The target is an Fn3-like domain-containing protein from Flavobacteriaceae, and the sequence used here may be a single domain of it.

Target sequence: MKTIVILLTTLVASIFNSSEKNVEYYQDCNAELAVEKDRSFKSADEDGASFTLILTNTSSKEATYTLSTRNLSEPCNNSYDKSTAANVNLNVSIQTNTLKGPSENKITLKSGQEYKFVVNVTVPKGTKYNTWSCIDVEAKSENCSAITKTRLSVFVPDPTEG

The site combines a loop running into a strand, several aromatic side chains and the C-terminal tail of this chain. The binder is a minibinder of 91 residues.

Starting binder sequence: MEEIEVKVFIKEKNGKTFLYAYVLEKDVEDLSDEQIIAILKKAVKEYFKKNPEKKSKVYVRFSDDGKPERIIYRVIKPDGSLSKKEYAPLN

Backbone model:
């Protein structure tokens, strides 16, 4: 009778050990991309808006990243703006005048190294007022399929309202 | 938690009444958007509690689904100058 109880206890312990393999996969390509002070929501007037972003190589290896931006076609639908209005396309650029090597928007970071950069947003002539633009900022490591990203939300106010 | 002073007021412009807030730079310079919006929401709630008749006067700009009220806020810099306007959601 006692032998059967011991066998059941051993089988349960073996099952619980199988989940640890998934942690090692995340360390190969880990990066963080954040907006400074979590200030990801701004209003853009005639002078536009600017965001400071911080890319951190959180992997154990040196990595080279390509930086890019993408305008969303769907409404922003974030915790700050629950509007269902159509997203507008704004002019978005990464400030790269101090970064350029032979390839645009590339940066090589040692393990644990941070890099700050600026995303500038301007409002094209004829853009409708009281509209939103959500923009994904993306960092892709050259040897990884995963893309690290963060989202900016830009409101285009009517200058006569307020 | 330290209490942060927010001055809430209304301002008429072009026959419409808008909701404004001022905050000091020293009180918000290290806060996230979520933290700033939370402070503004609390201050607006207290303002309308003290001034319930003013709530119906404030012009509200909605999306088609009629949802976010907005507040216009500006940050008072140490030299007394104001930041440009920001339009924060209140819902």
């Amino acid at each position: 009778m006692k032998t059967i109880v011991i066998l059941l206890t051993t089988l349960v312990a073996s099952i619980f050990n199988s989940s640890e393999k998934n942690v090692e996969y995340y360390q190969d390509c880990n990066a963080e991309l954040a907006v400074e002070k979590d200030r990801s929501f701004k209003s853009a007037d005639e002078d536009g808006a600017s965001f400071t972003l911080i890319l951190t190589n959180t992997s154990s290896k040196e990595a080279t990243y390509t930086l890019s931006t993408r305008n969303l076609s769907e409404p922003c639908n974030n915790s700050y703006d629950k509007s269902t209005a159509a997203n507008v396309n704004l002019n978005v650029s990464i400030q790269t005048n101090t970064l350029k090597g032979p390839s645009e928007n590339k940066i090589t970071l040692k393990s644990g190294q941070e890099y700050k950069f600026v995303v500038n947003v301007t409002v094209p002539k004829g853009t409708k007022y009281n509209t939103w633009s959500c923009i994904d900022v993306e960092a892709k490591s050259e040897n990884c399929s995963a893309i690290t990203k963060t989202r900016l939300s830009v409101f285009v106010p009517d200058p006569t309202e307020g | 938690m330290e209490e942060i002073e927010v001055k809430v007021f209304i301002k008429e412009k072009n026959g419409k009444t808008f909701l404004y807030a001022y905050v000091l730079e020293k009180d918000v310079e290290d806060l996230s958007d979520e933290q700033i919006i939370a402070i503004l929401k609390k201050a607006v709630k207290e303002y309308f509690k003290k001034n319930p008749e003013k709530k119906s006067k404030v012009y509200v700009r909605f999306s088609d689904d009629g949802k976010p009220e907005r507040i216009i806020y500006r940050v008072i810099k140490p030299d007394g100058s104001l930041s440009k306007k920001e339009y924060a959601p209140l819902n």

Every structure and every effect on binding described here is a computed prediction, and none has been measured.

In the starting complex, the binder loop from Val28 to Leu31 meets target Lys37 and Arg39, and the binder's first helix lies against target Phe41 and Tyr80. The binder's fourth strand hydrogen bonds to target Ser43, while several of its strands gather around the target's last residues, Glu161 and Gly162. Each design makes one edit to the baseline, meaning the best design so far, which at first is the starting sequence.

The first edit is E29V, in the binder loop, where Glu29 hydrogen bonds through its backbone to target Lys37 and Arg39. The sequence containing E29V is predicted to bind about as tightly as the baseline. Val29 makes the same bonds, although binder Tyr59 loses contact with target Glu161. A contact made by the main chain can survive a change of side chain, which probably explains the tolerance. The edit is not kept.

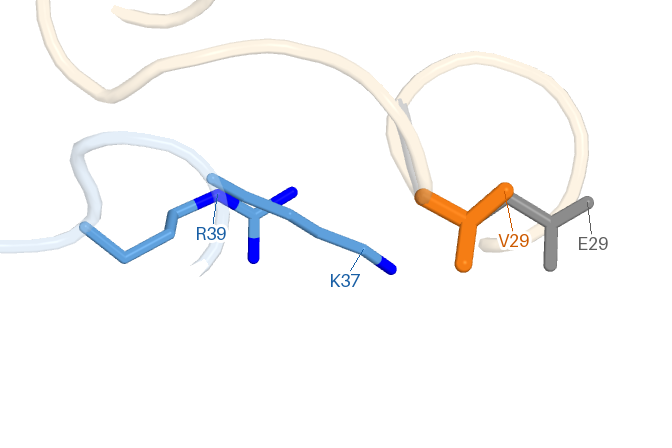
E29V beside target Lys37 and Arg39, with the old side chain in gray, the new one in orange and target residues in blue. In every panel, a dashed line is a polar contact in that particular model; the description keeps to bonds found in a majority of the models.

R70E reverses a charge on the binder's third strand, where Arg70 forms a salt bridge with target Asp81 and rests against target Trp132 and Phe155. In the prediction, R70E appears to impair binding severely. The binder can no longer be placed reliably, so its new contacts are unknown. Plausibly, glutamate repels Asp81 and covers the aromatic rings less well than the long, flat-tipped arginine. Arg70 stays.

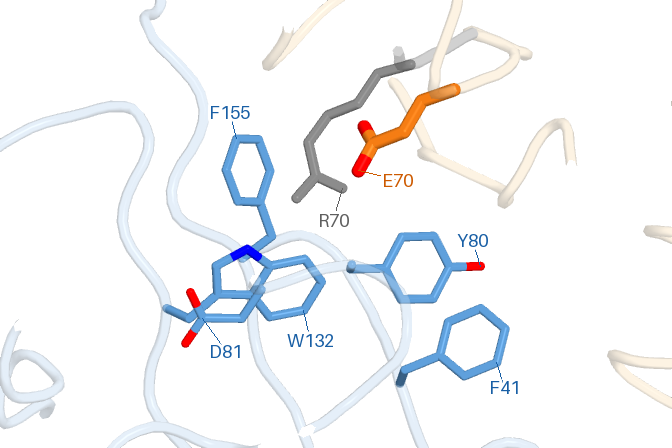
R70E among target Phe41, Tyr80, Asp81, Trp132 and Phe155.

N14T alters a binder loop in which Asn14 hydrogen bonds to the backbone of target Thr160. The modeled complex suggests that N14T leaves binding essentially unchanged. Thr14 has no lasting contact with the target, so the original bond seems to be worth little, as is common when water can satisfy the same groups. The baseline keeps Asn14.

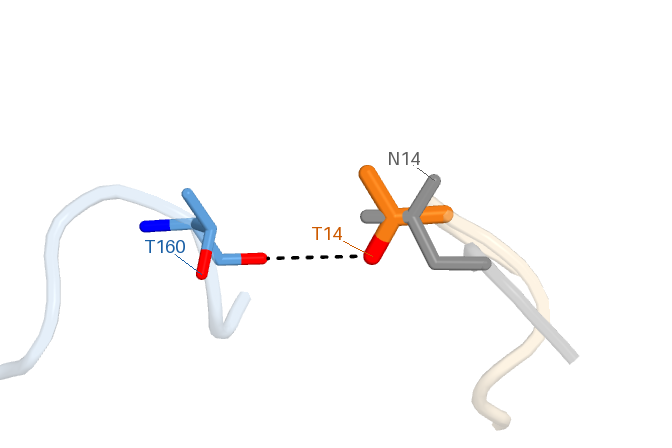
N14T near target Thr160.

F18R puts a charged side chain on the binder's second strand, where Phe18 lies against target Glu161 and Gly162. The predicted interface with F18R is much poorer than the baseline's. Arg18 still touches Glu161 but not Gly162. Binder Lys13 and Tyr59 also lose their hydrogen bonds to the target's tail, while binder Lys67 gains a contact with target Asn130. A positive charge might seem suited to a nearby glutamate, but the flat ring probably gives the tail a better surface to lie on. The edit is dropped.

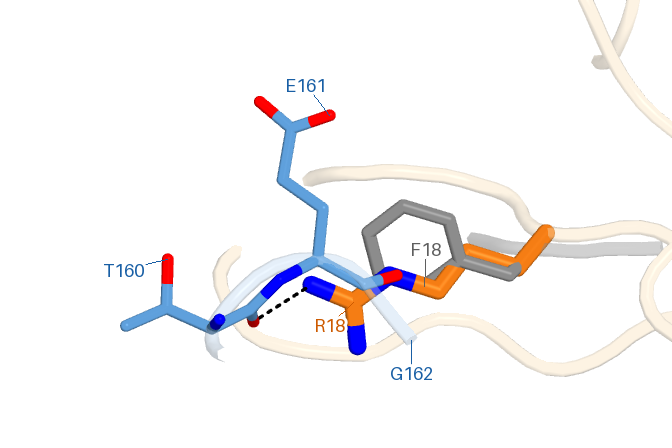
F18R with target Thr160, Glu161 and Gly162.

E34D shortens a side chain on the binder's first helix, where Glu34 leans on target Tyr80. The E34D change is predicted to be roughly neutral for binding. Asp34 hydrogen bonds to Tyr80 in place of the packing contact, apparently an even trade, and the baseline stands.

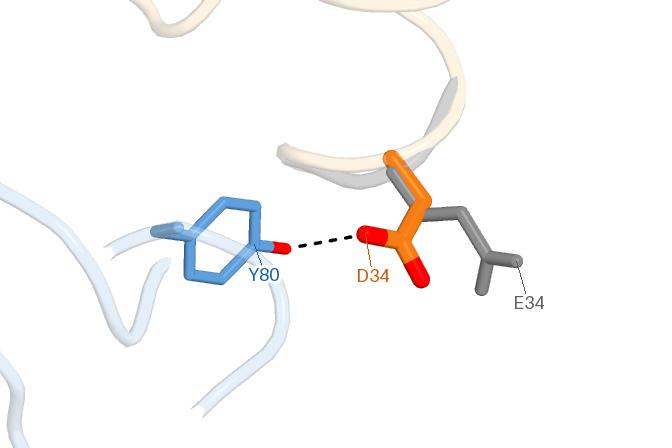
E34D next to target Tyr80.

E34N removes the charge from the same binder glutamate that lies against target Tyr80. The sequence containing E34N is expected to bind with much the same tightness as the baseline. Asn34 both touches Tyr80 and hydrogen bonds to it, without a clear benefit. This suggests that the position does not need a negative charge. Glu34 remains.

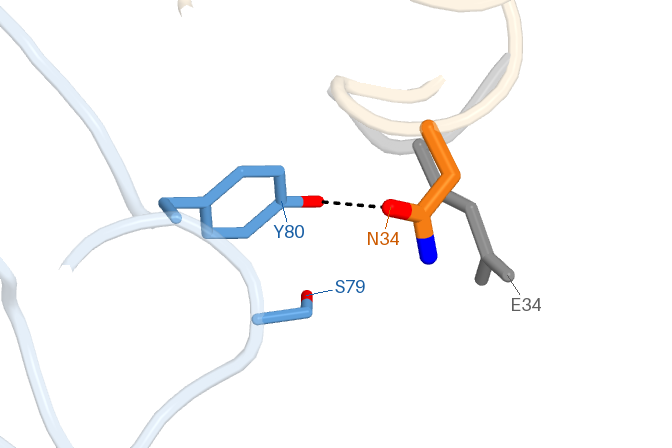
E34N with target Ser79 and Tyr80.

L31N makes a binder loop residue polar, at a point where the backbone of Leu31 hydrogen bonds to target Arg39. L31N appears to weaken predicted binding greatly, and no dependable arrangement of the complex emerges. The backbone contact alone does not explain this. One possibility is that the leucine side chain holds the loop in shape from within the binder. The edit is discarded.

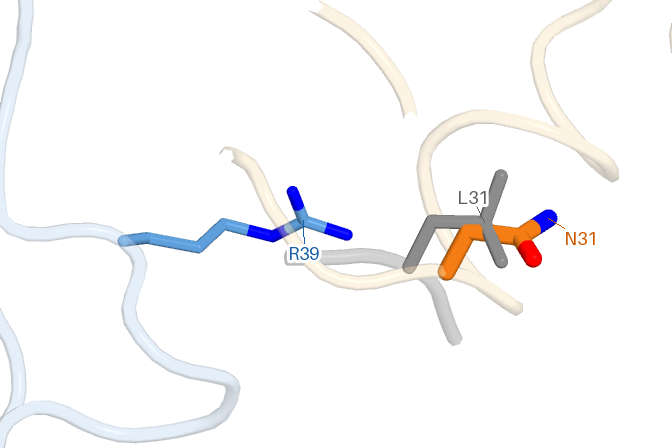
L31N near target Arg39.

D33N swaps an acid for its amide on the binder's first helix. Asp33 sits against target Arg39 and Phe41 and hydrogen bonds to the backbone of target Ser40 and Phe41. The modeled complex suggests that D33N tightens binding relative to the baseline. Asn33 keeps all of these contacts, while binder Tyr59 leaves target Glu161 and binder Arg70 loses its salt bridge to target Asp81. No new contact accounts for the gain. An amide can both donate and accept hydrogen bonds and is easier to bury than a charge, so it may suit this stretch of target backbone better. The D33N design becomes the baseline.

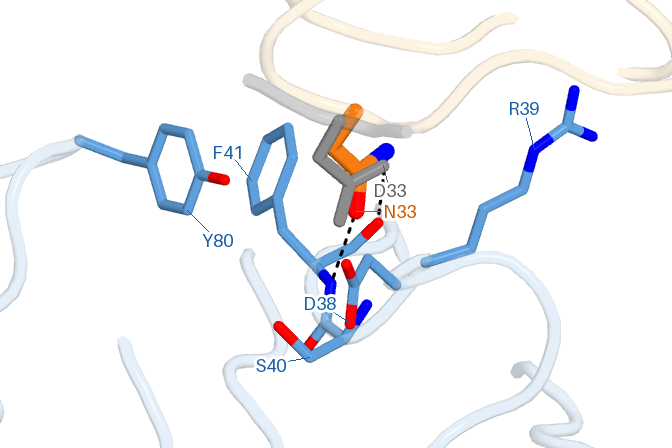
D33N with target Asp38, Arg39, Ser40, Phe41 and Tyr80.

I72F enlarges a side chain on the binder's third strand, where Ile72 touches target Gly162. The computed interface for I72F is far weaker than that of the baseline. The binder's placement is too uncertain to yield contacts, but the ring may crowd the space where the target's tail lies. Ile72 is retained.

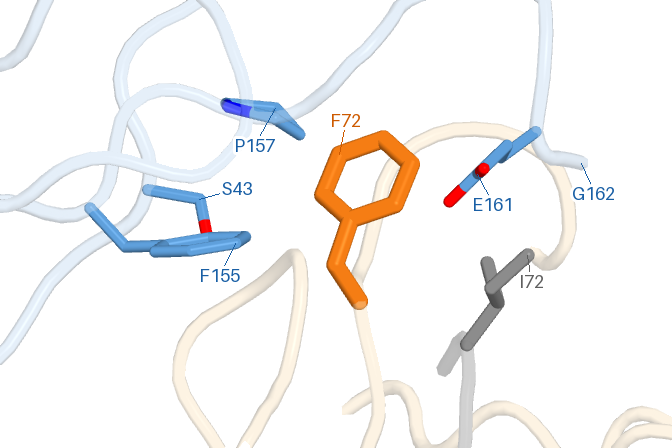
I72F laid onto the baseline's pose, with target Ser43, Phe155, Pro157, Glu161 and Gly162.

V28P brings proline into the binder loop, where the backbone of Val28 hydrogen bonds to target Arg39. The V28P change is predicted to hurt binding badly, leaving no trustworthy model of the complex. Proline lacks a backbone amide hydrogen and restricts the shape of the chain, and either property could disturb a loop that binds through its main chain. Val28 stays.

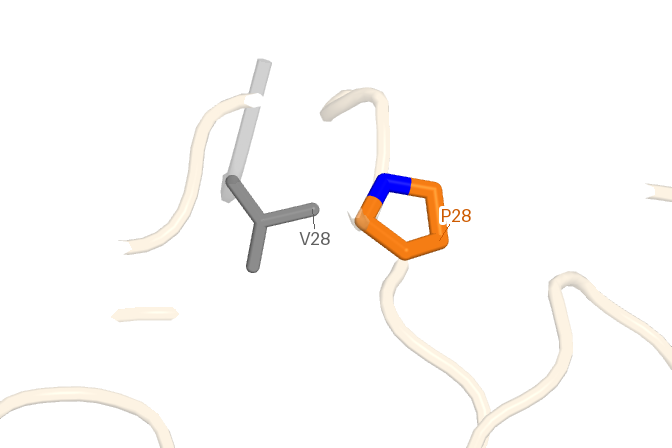
V28P laid onto the baseline's pose, with no target residue close enough to be drawn.

L31I replaces binder Leu31, whose backbone bonds to target Arg39, with its isomer. The sequence containing L31I is predicted to bind far more loosely, and the binder finds no well-defined position on the target. Since asparagine and isoleucine both fare poorly, hydrophobicity alone seems insufficient here. The loop may depend on the particular shape of leucine, which branches farther from the backbone than isoleucine does. The edit is set aside.

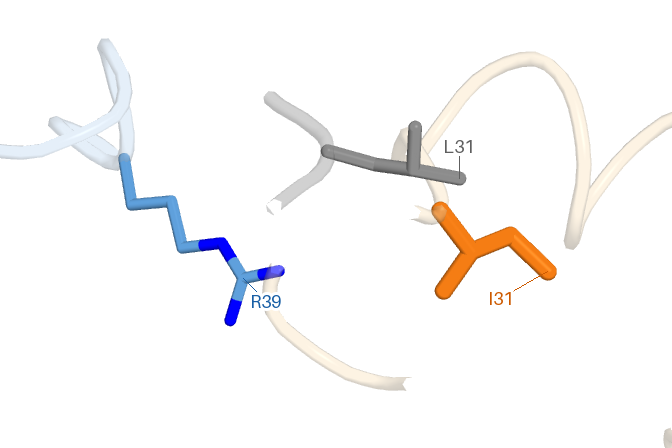
L31I near target Arg39.

A88V adds bulk on the binder's fourth strand, where Ala88 makes no consistent contact with the target. In the model, A88V appears to improve binding. Val88 reaches target Phe41, while binder Ile72 slips away from target Gly162. Valine is well suited to strands, and its extra methyl groups probably help by covering part of the aromatic ring. The edit is carried forward, so the baseline now holds D33N and A88V.

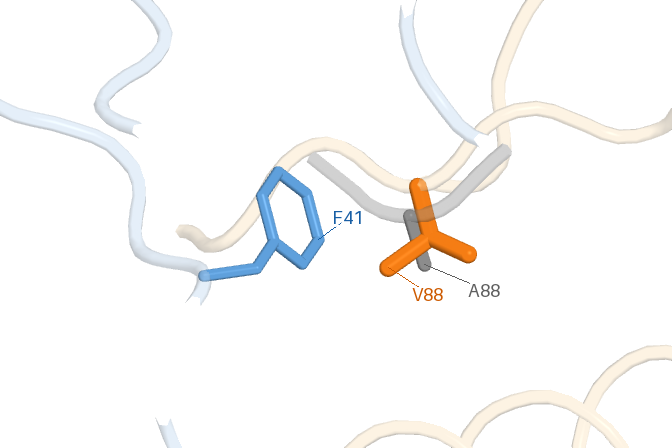
A88V beside target Phe41.

N33H places a ring on the binder's first helix, where Asn33 contacts target Arg39 and Phe41 and bonds to the backbone of Ser40 and Phe41. The modeled complex suggests that N33H loosens binding. His33 lies against target Phe41 and Tyr80 but loses the backbone bonds and the Arg39 contact. Binder Ile37 also loses the contact it has with Phe41 in the baseline, and binder Ile72 returns to target Gly162. Aspartate and asparagine share a compact shape that seems to fit the target backbone as histidine cannot. Asn33 is kept.

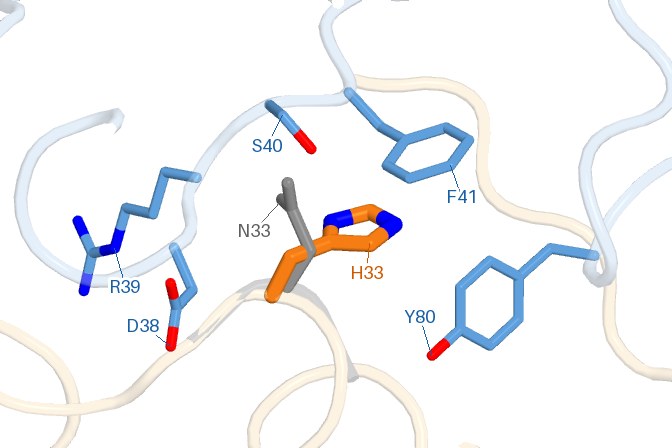
N33H with target Asp38, Arg39, Ser40, Phe41 and Tyr80.

E34K reverses the charge of binder Glu34, which in this baseline only grazes target Tyr80. The predicted interface with E34K is about equal to the baseline's. Lys34 likewise just brushes the ring. With acidic, neutral and basic residues all tolerated, this helix position probably contributes little. The baseline is unchanged.

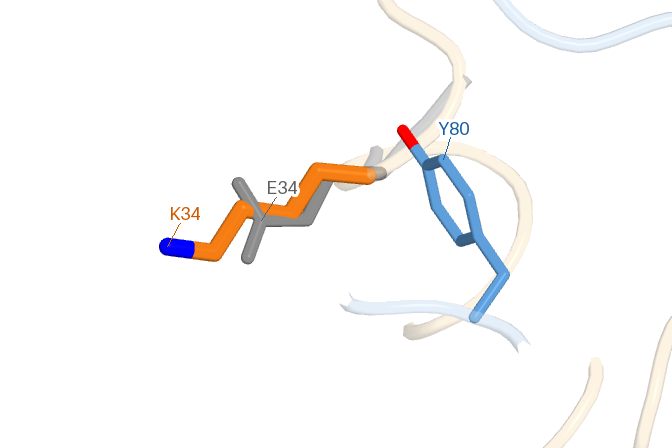
E34K next to target Tyr80.

I72F is now made with Val88 present, in a baseline where binder Ile72 has only marginal contact with target Glu161 and Gly162. The I72F change hurts predicted binding, though less drastically than before. Phe72 presses against both tail residues, and binder Tyr20, Asn33 and Arg61 gain contacts with target Gly162, Tyr80 and Asn130, respectively. However, binder Ile37 leaves target Phe41, and binder Glu86 loses its bond to the side chain of target Ser43. The ring may shift the binder away from contacts that matter more than those it adds. The edit is not adopted.

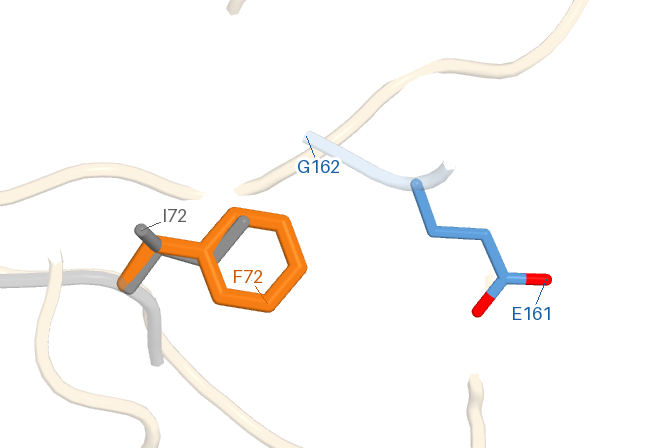
I72F with target Glu161 and Gly162.

Y87K replaces an aromatic residue on the binder's fourth strand. Tyr87 bonds through its backbone to target Ser43, rests on target Phe155 and Pro157, and hydrogen bonds to the backbone of target Glu161. The sequence containing Y87K is computed to bind much more loosely. Lys87 keeps the Ser43 and Pro157 contacts and bonds to the backbone of target Pro159 and Gly162, but gives up Phe155 and Glu161. Binder Tyr59 and Ile72 gain contacts with the tail, while binder Ile37 parts from target Phe41. A flexible lysine probably cannot replace a rigid ring that both buries nonpolar surface and positions a hydroxyl. Tyr87 stays.

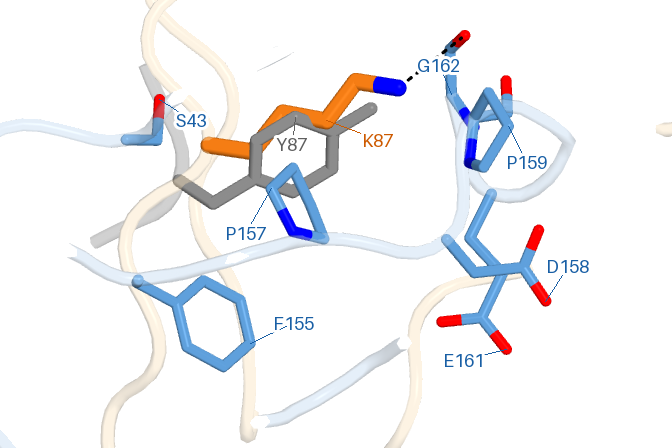
Y87K among target Ser43, Phe155, Pro157, Pro159, Glu161 and Gly162.

The best design overall carries D33N and A88V. Its interface is modeled with confidence, and it is predicted to bind far better than the starting sequence.

Final binder sequence: MEEIEVKVFIKEKNGKTFLYAYVLEKDVEDLSNEQIIAILKKAVKEYFKKNPEKKSKVYVRFSDDGKPERIIYRVIKPDGSLSKKEYVPLN

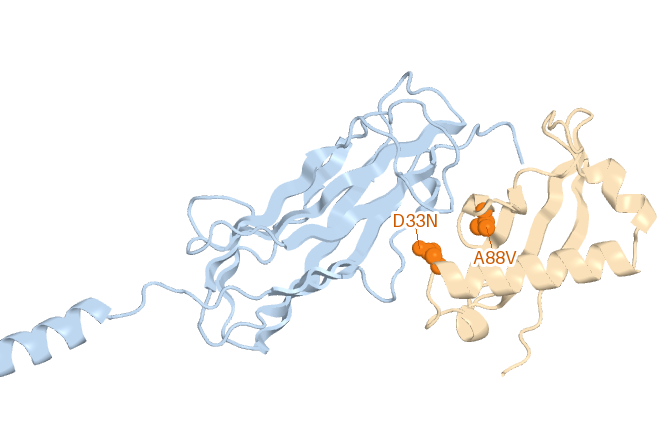
The whole final complex, with the target in pale blue, the binder in pale orange and the side chains from D33N and A88V as orange spheres.

The predictions favor a binder that satisfies the target backbone from Ser40 to Ser43 and covers the aromatic residues nearby. At binder position 33, they prefer a compact, neutral hydrogen bonding side chain, with asparagine ahead of aspartate and histidine. At position 88, they prefer valine, a nonpolar residue large enough to join binder Ile37 on target Phe41. They also favor keeping the rings of binder Tyr87, on target Phe155 and Pro157, and binder Phe18, against the target's tail, along with binder Arg70 beside Phe155. The binder loop that meets target Lys37 and Arg39 does best with Val28 and Leu31 intact, whereas binder positions 14, 29 and 34 tolerate the substitutions tried.

The predictions argue against proline at binder position 28, asparagine or isoleucine at 31, histidine at 33, glutamate at 70, phenylalanine at 72, and flexible basic side chains in place of the rings at 18 and 87. Added contacts with the target's tail are not expected to help when they come at the cost of those with target Phe41, Ser43 or Phe155.